# Designing a minibinder against a DUF4280 protein

The target is a DUF4280 domain-containing protein from Planctomycetota.

Target sequence: MAGNAVNSGTSTIKCSYGSAPVPFLNVENPSYMVGETPGGTIGNAIPFTNIPTFGQCMCMDNPENAAFDETGVYAPCVPVTESWIPDEPNITFQGLPVLDKATKCMCDWGGEISVETASEIGDFVS

Starting binder sequence: PLPPLSPAERARAERLVERYMRELEARGVSEEARARTRREVEEALREFGAGFEDRLERIMARAFNQ

Predicted starting complex, target first:
């Protein structure tokens, strides 16, 4: 089953412990295009660069929350993740599986990072 | 709020940020995108304060090849 491809700036991602969805960004190698912006692959997982902060981290297992608890806020999200888990691993660009609406990964605290909105363009599995 | 970085911690953090920028440049990240990433990393350093420079170094090791 085909998924809609994730592209840079237009598509959004969210973390189950984050306070807000954020744009997905591919700013390393823009030769793969989905519509007017670069598409994503599993190689696009650099903190802050590809995966912006999700705002605050509401994970109770995040040890940084203890340090921020006194001020009545959650700790800022630092978007360090495990590898993207591709939905269609046989659909690749330059040997790397592409990202689509069903792709996800996990942050270091066990939060699920998923695609909130994807492009309207299929990843060509048909 | 968390305590701010000391001058020595700030100097180390600045060296780490410059290394982060060199790693992004080596990966083809544009100057505009590098500037955006620098701003986000620097904001995290301000928000977390003292001690975050050690975490930043570990994050970079993992993201960029150890």
């Amino acid at each position: 089953m085909a998924g809609n491809a994730v592209n840079s700036g237009t598509s959004t991602i969210k973390c189950s412990y984050g306070s807000a969805p954020v744009p997905f960004l591919n700013v390393e190698n823009p030769s793969y295009m989905v519509g007017e912006t670069p598409g994503g692959t599993i190689g696009n997982a650099i903190p802050f660069t590809n995966i912006p902060t999700f705002g605050q981290c509401m994970c109770m297992d995040n040890p940084e929350n203890a340090a921020f608890d006194e001020t009545g806020v959650y700790a800022p999200c630092v978007p360090v993740t495990e590898s993207w888990i591709p939905d269609e691993p046989n659909i690749t660009f330059q040997g790397l599986p592409v990202l689509d609406k069903a792709t996800k990964c996990m942050c270091d605290w066990g939060g699920e990072i998923s695609v909130e909105t994807a492009s309207e363009i299929g990843d060509f599995v048909s | 709020p968390l305590p701010p970085l000391s001058p020595a911690e700030r100097a180390r953090a600045e060296r780490l940020v410059e290394r982060y920028m060199r790693e992004l440049e080596a990966r083809g990240v544009s100057e505009e995108a590098r500037a955006r990433t620098r701003r986000e990393v620097e904001e995290a350093l301000r928000e977390f304060g003292a001690g975050f420079e050690d975490r930043l170094e570990r994050i970079m090791a993992r993201a960029f090849n150890q």

All structures and outcomes here are computed predictions that no experiment has verified.

## Step 1: Gly28→Glu/Phe48→Glu

Is Gly28→Glu/Phe48→Glu predicted to compromise binding?

Prediction: Yes, severely. The variant cannot be placed reliably on the target.

In the parent sequence, binder Phe48 on helix 2 rests against target Glu64, Phe68, Pro76 and Val78. Glutamate probably suits this largely nonpolar patch poorly. Binder Gly28, in a loop, grazes target Val27 and Glu28, so either replacement could bring like charges together.

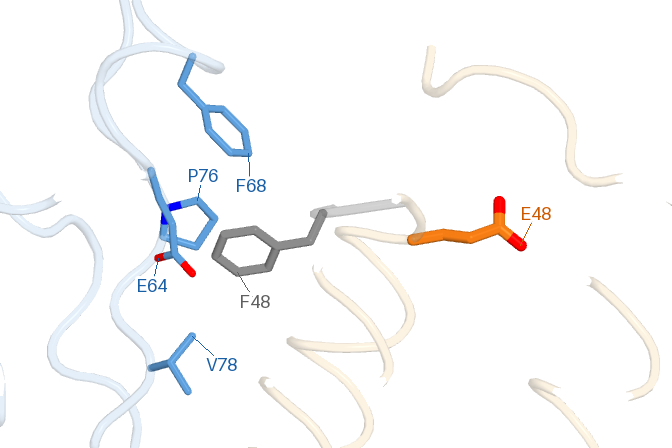
Binder Phe48→Glu, overlaid on the parent's pose, with the old side chain gray, the new one orange, and target Glu64, Phe68, Pro76 and Val78 blue. The close-ups each come from a single predicted structure, whose polar contacts are dashed; only those that persist from model to model count as bonds in the text.

## Step 2: Leu24→Gln/Phe48→Arg

Should the Leu24→Gln/Phe48→Arg variant be expected to bind more tightly than the parent sequence?

Prediction: No; binding is far weaker, and no dependable pose emerges.

Binder Leu24 on helix 1 normally touches target Ile46 and Thr49, so both replacements make hydrophobic contact residues polar. Arginine at binder position 48 could in principle pair with target Glu64, but the patch more likely needs a nonpolar partner.

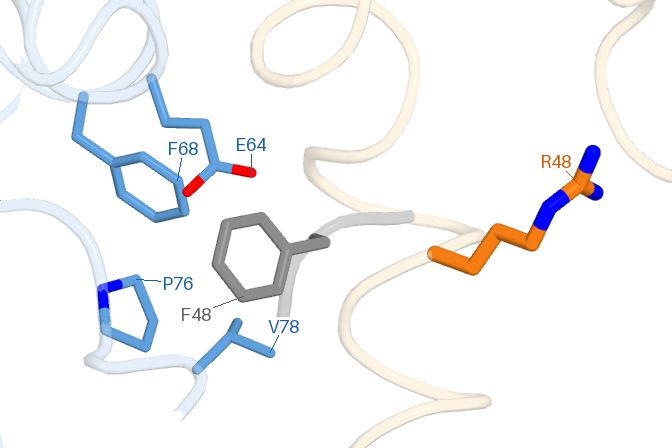
Binder Phe48→Arg, overlaid on the parent's pose, beside target Glu64, Phe68, Pro76 and Val78.

## Step 3: Glu40→Leu/Ala44→Glu

Does Glu40→Leu/Ala44→Glu improve predicted binding, or is it a liability?

Prediction: It's a liability.

On binder helix 2, Leu40 meets the target's own Phe48, as Glu40 does. Binder Ala44 only brushes that ring, whereas Glu44 presses against it and target Val78, perhaps unfavorably for a charged group. Binder Arg58 gains a salt bridge to target Asp108, but binder Leu24 and Val29 both lose target Thr49.

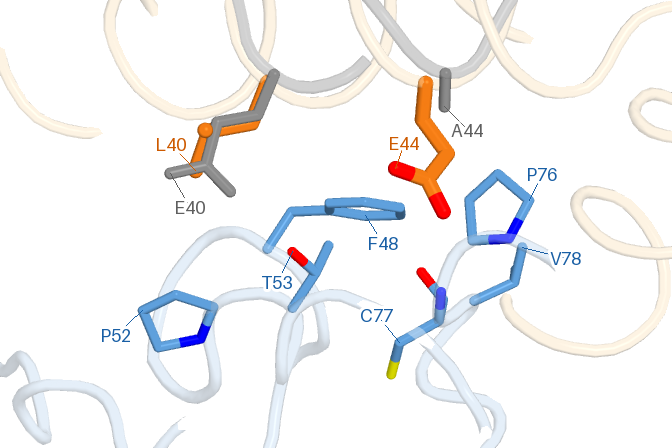
Binder Glu40→Leu/Ala44→Glu with target Phe48, Pro76, Val78 and their neighbors.

## Step 4: Leu2→Pro/Ala63→His

Which label fits the predicted effect of Leu2→Pro/Ala63→His: beneficial, detrimental or neutral?

Prediction: Beneficial. This variant becomes the parent sequence.

At the end of binder helix 3, Ala63 hardly reaches target Pro47. His63 lies against target Ala45 and Pro47 and hydrogen-bonds to the Thr81 backbone, while binder Arg55 gains a hydrogen bond to the target's Val78 backbone. Binder Pro2 gives up Leu2's contacts with target Ala67 and Phe68. Histidine's reach and polar ring offer a plausible explanation, though neither replacement is tested alone.

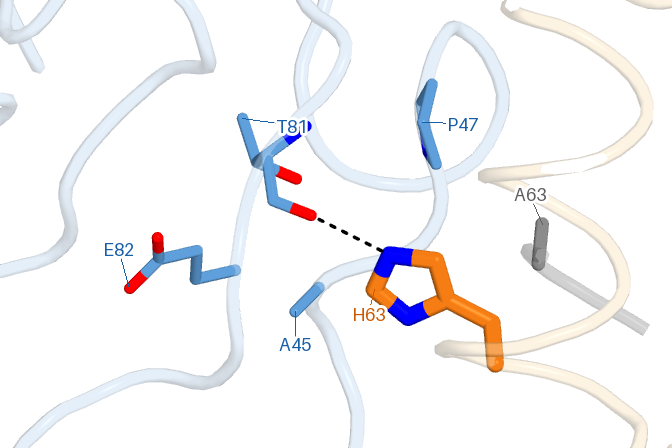
Binder Ala63→His with target Ala45, Pro47, Thr81 and Glu82.

## Step 5: Val29→Leu/Arg55→Gln

Does Val29→Leu/Arg55→Gln strengthen predicted binding to the target?

Prediction: No, binding gets much weaker.

Binder Arg55 on helix 3 forms salt bridges with target Glu64 and Asp108, hydrogen-bonds to the Val78 backbone, and lies along Val80 and Trp109. The shorter, neutral Gln55 merely touches Val78. Binder Leu29 keeps Val29's loop contacts with target Val27, Glu28 and Thr49, so losing the arginine is the likelier cause.

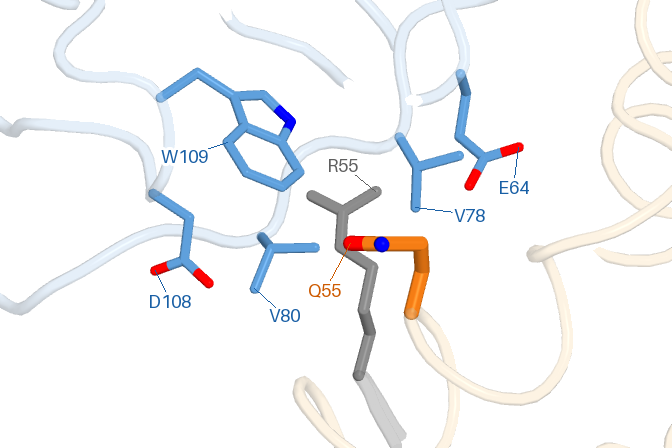
Binder Arg55→Gln with target Glu64, Val78, Val80, Asp108 and Trp109.

## Step 6: Val41→Ile/Phe52→Trp

Would you expect Val41→Ile/Phe52→Trp to compromise binding?

Prediction: Yes, binding is badly compromised.

Binder Ile41 on helix 2 touches target Phe48, just as Val41 does. On helix 3, binder Trp52 keeps Phe52's contact with target Val78 and also reaches target Phe48, while binder Arg58 slips off target Asp108. These changes hardly explain so large a loss, although two bulkier side chains may crowd the site.

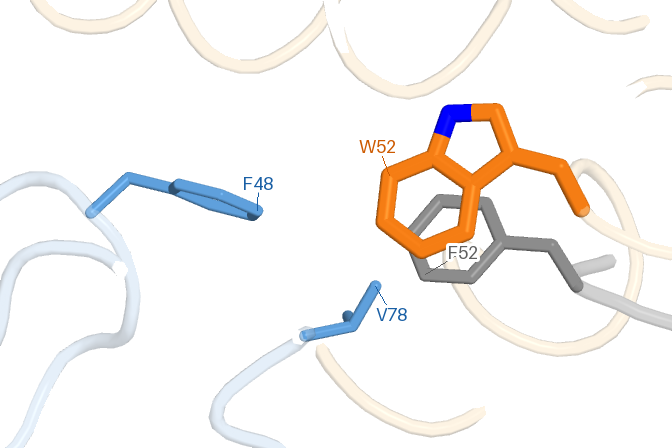
Binder Phe52→Trp with target Phe48 and Val78.

## Step 7: Leu24→Tyr/Val41→Leu

Is the Leu24→Tyr/Val41→Leu variant predicted to hold the target more tightly than the parent sequence does?

Prediction: No; binding is far weaker, with no trustworthy placement of the binder.

Both replacements add bulk where the parent already makes contact: binder Leu24 at target Ile46 and Thr49, and binder Val41 at target Phe48. Either could obstruct the fit, but without a pose this remains a guess.

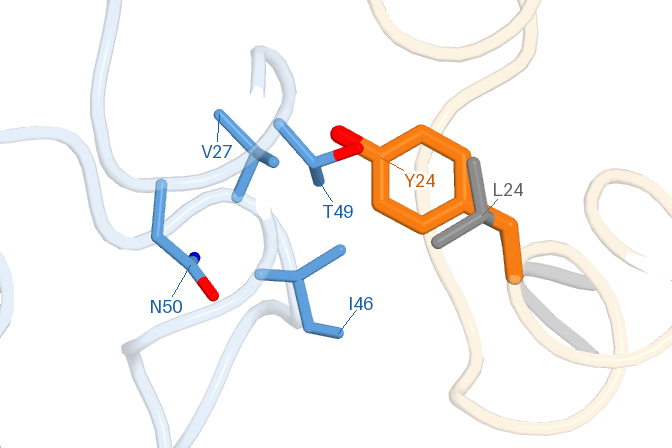
Binder Leu24→Tyr, overlaid on the parent's pose, beside target Val27, Ile46, Thr49 and Asn50.

## Step 8: Tyr20→Phe/Phe48→Ile

Is Tyr20→Phe/Phe48→Ile a predicted improvement in binding, or a liability?

Prediction: It's a liability.

On binder helix 1, Phe20 still touches target Ile46 but lacks the hydroxyl with which Tyr20 hydrogen-bonds to the target's Pro47 backbone. Binder Ile48 keeps target Glu64 and Pro76 but loses Phe68, Ala75 and Val78, perhaps because it branches close to the backbone and reaches less far. Either loss could matter.

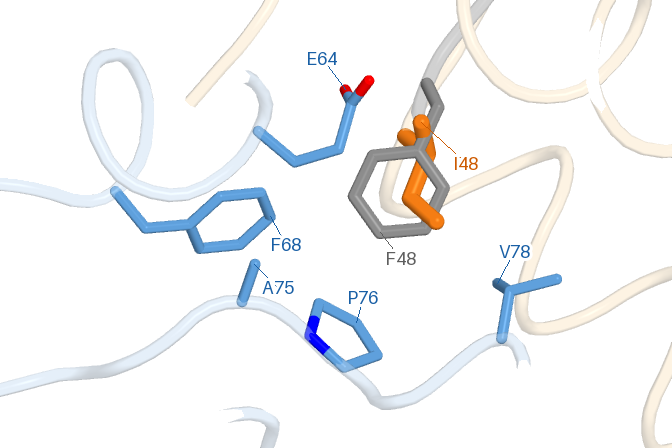
Binder Phe48→Ile with target Glu64, Phe68, Ala75, Pro76 and Val78.

## Step 9: Val41→Ser/Phe48→Leu

Choose one label for the computed effect of Val41→Ser/Phe48→Leu: beneficial, detrimental or neutral.

Prediction: Beneficial. Both replacements join the parent sequence.

Binder Leu48 lets go of target Ala75 and Val78 but keeps Glu64, Pro76 and, unlike isoleucine, Phe68. Binder Ser41 only skims target Phe48, which Val41 leans on. Binder Pro2 now reaches target Ala67 and Phe68, and binder Glu47 meets target Pro76. Smaller side chains may let helix 2 settle better, even though the Arg55 salt bridge to target Glu64 and the His63 hydrogen bond to target Thr81 disappear.

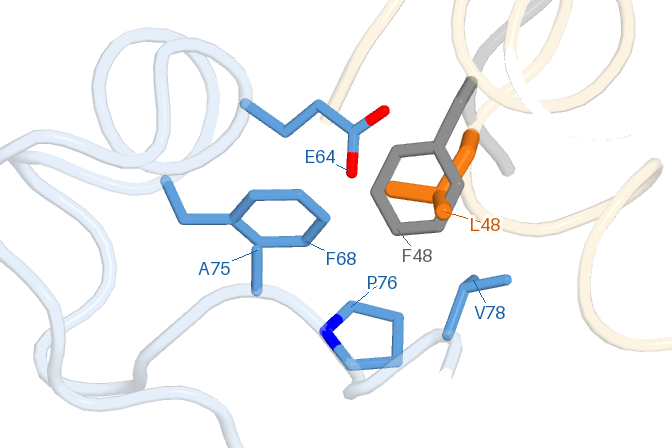
Binder Phe48→Leu with target Glu64, Phe68, Ala75, Pro76 and Val78.

## Step 10: Pro2→Met/Phe64→Met

Is Pro2→Met/Phe64→Met expected to strengthen binding?

Prediction: No, binding gets much weaker, and the pose becomes uncertain.

Near opposite ends of the binder, Pro2 touches target Ala67 and Phe68, and Phe64 touches target Ile46. Methionine is also nonpolar, but it is more flexible than either ring and may define these contacts less well. The two effects cannot be separated.

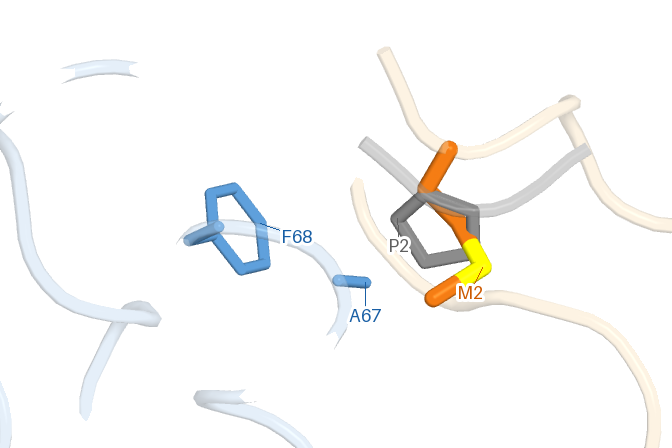
Binder Pro2→Met, overlaid on the parent's pose, beside target Ala67 and Phe68.

## Step 11: Pro1→Ser/Ala44→Tyr

Does Pro1→Ser/Ala44→Tyr compromise predicted binding?

Prediction: Yes, by a wide margin.

Binder Ser1 loses Pro1's faint contacts with target Ala67, Phe68 and Thr71. Where binder Ala44 just grazes target Phe48 and Val78, Tyr44 lies against Phe48 and Pro76 and hydrogen-bonds to Thr53. The added contacts do not explain the decline. Together with the earlier glutamate, the result suggests that position 44 has little room to spare.

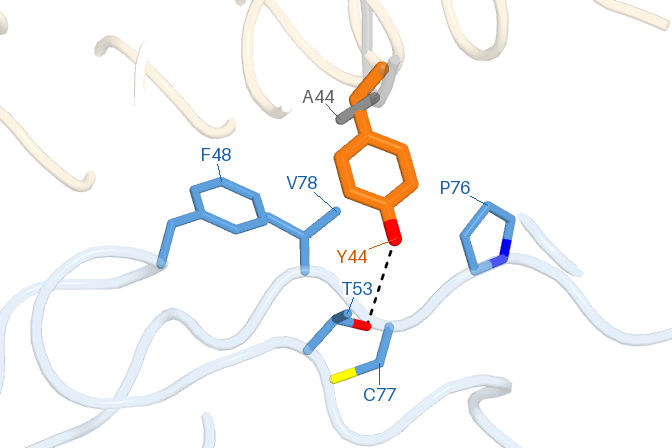
Binder Ala44→Tyr with target Phe48, Thr53, Pro76, Cys77 and Val78.

## Step 12: Tyr20→Val/Ser41→Ile

Is the Tyr20→Val/Ser41→Ile variant predicted to bind more tightly than the parent sequence?

Prediction: No; binding is far weaker.

Binder Val20 makes no lasting target contact, forfeiting both Tyr20's hold on target Ile46 and its hydrogen bond to the Pro47 backbone. Binder Ile41 sits more firmly on target Phe48 than Ser41 does, but binder Phe52 loses that ring. Both the missing tyrosine and renewed bulk at position 41 may contribute.

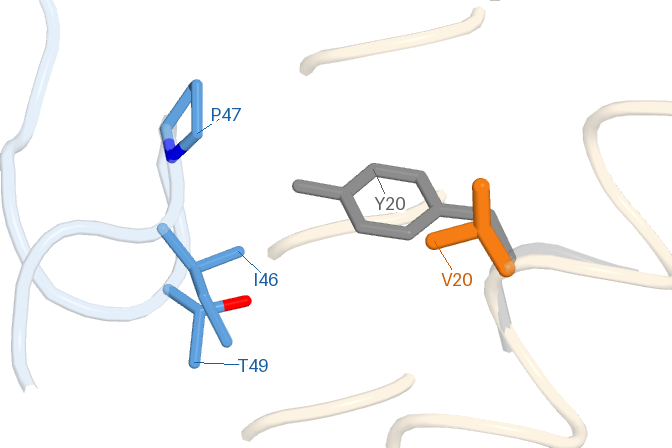
Binder Tyr20→Val with target Ile46, Pro47 and Thr49.

## Step 13: Ser41→Ala/Arg58→Pro

Should Ser41→Ala/Arg58→Pro be expected to improve binding, or to be a liability?

Prediction: It's a serious liability, leaving no credible pose.

Binder Arg58 lies against target Val80 and forms a salt bridge with Asp108. Proline removes the charge and, lacking a backbone NH, probably disrupts helix 3. That seems more damaging than trimming binder Ser41, which scarcely meets target Phe48.

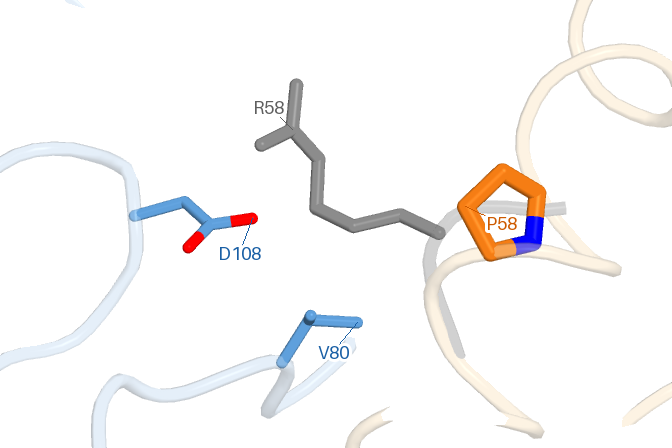
Binder Arg58→Pro, overlaid on the parent's pose, beside target Val80 and Asp108.

## Step 14: Leu48→Phe/Arg58→Lys

Is Leu48→Phe/Arg58→Lys predicted to be beneficial, detrimental or neutral?

Prediction: Strongly detrimental.

Restoring binder Phe48 regains target Ala75 and Val78, so broader contact is evidently not enough. Binder Lys58 preserves the salt bridge to target Asp108 but loses Val80, and binder Arg55 no longer pairs with Asp108. Lysine may be a poor substitute in this charged cluster, or phenylalanine may undo the fit gained in step 9.

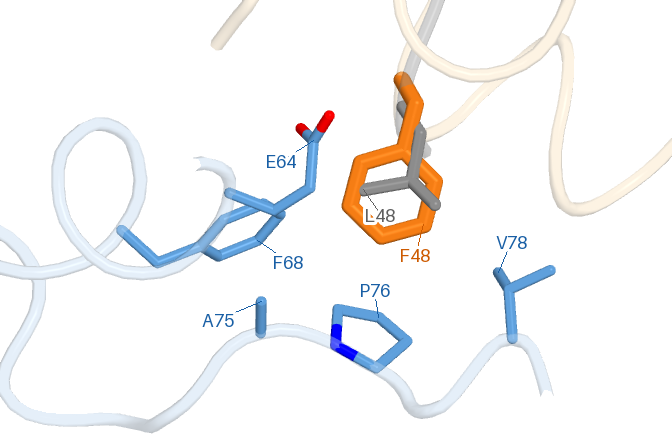
Binder Leu48→Phe with target Glu64, Phe68, Ala75, Pro76 and Val78.

## Step 15: Glu40→Asp/Leu48→Gly

Does Glu40→Asp/Leu48→Gly strengthen the modelled binding?

Prediction: No, binding gets much weaker, and no convincing complex forms.

Glycine removes the side chain with which binder Leu48 covers target Glu64, Phe68 and Pro76. Aspartate shortens binder Glu40, which rests on target Phe48. Both new residues also favor helices less, so helix 2 itself may suffer.

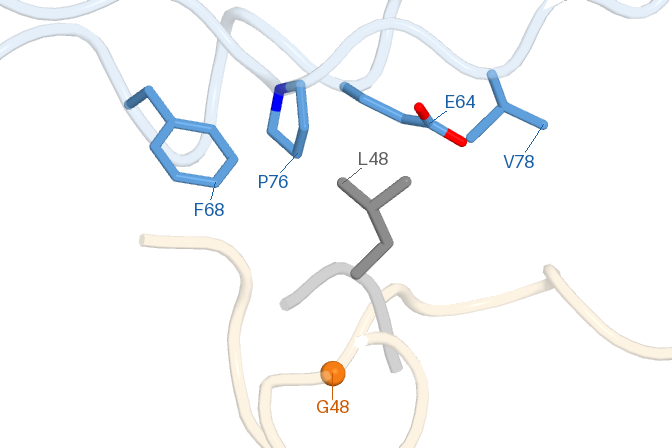
Binder Leu48→Gly, overlaid on the parent's pose, beside target Glu64, Phe68, Pro76 and Val78.

## Step 16: Arg55→Tyr/Arg62→Lys

Is Arg55→Tyr/Arg62→Lys expected to compromise binding?

Prediction: Yes, binding is compromised.

Binder Tyr55 keeps target Val78, Val80 and Trp109, touches Glu64 and hydrogen-bonds to Asn62, but loses the Asp108 salt bridge and the Val78 backbone hydrogen bond. Binder Lys62 still pairs with target Asp108 and adds a salt bridge to Glu82, while dropping Arg62's hydrogen bond to the Thr81 backbone. As with glutamine, the lost charge at position 55 may be responsible.

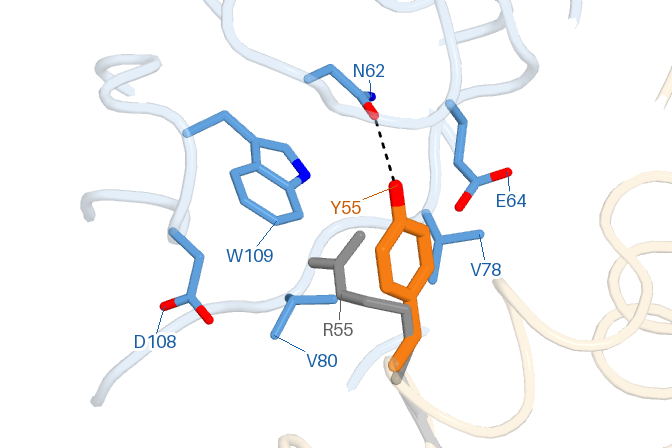
Binder Arg55→Tyr with target Asn62, Glu64, Val78, Val80, Asp108 and Trp109.

## The resulting design

The best design comes from step 9 and carries Leu2→Pro/Val41→Ser/Phe48→Leu/Ala63→His. It is predicted to bind far better than the starting binder, with a confidently modelled interface.

Final binder sequence: PPPPLSPAERARAERLVERYMRELEARGVSEEARARTRRESEEALRELGAGFEDRLERIMARHFNQ

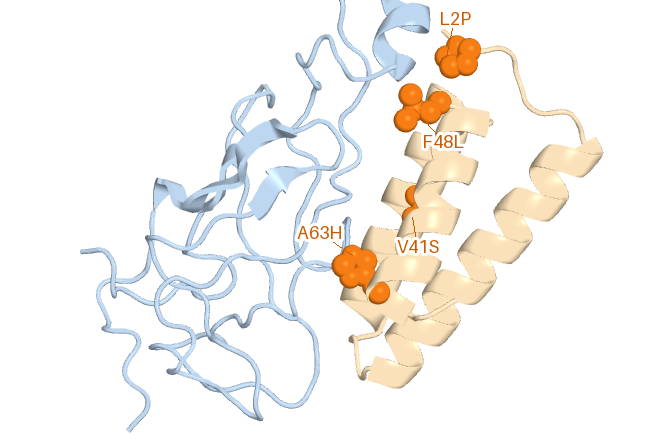
The whole final complex, with the target pale blue, the binder pale orange, and side chains that differ from the start as orange spheres.

## What this target wants from a binder

Because replacements come in pairs, preferences at single positions are inferences. The predictions favor a nonpolar side chain at binder position 48, best of all leucine alongside Ser41, to meet target Phe68 and Pro76. Around target Phe48, they favor small residues at binder positions 41 and 44, with Phe52 bridging to target Val78.

On helix 3, they favor binder Arg55, Arg58 and Arg62, which pair with target Asp108 while lying along Val80 or Thr81. Around target Ala45, Ile46 and Pro47, they favor binder Tyr20 and His63 for combining ring contacts with hydrogen bonds to the backbone, supported by nonpolar Leu24, Ile59 and Phe64.

They disfavor charge or glycine at binder position 48, added bulk at 41, 44 or 52, neutral residues at 55, and proline within helix 3. Extra contacts alone are no guarantee of stronger predicted binding.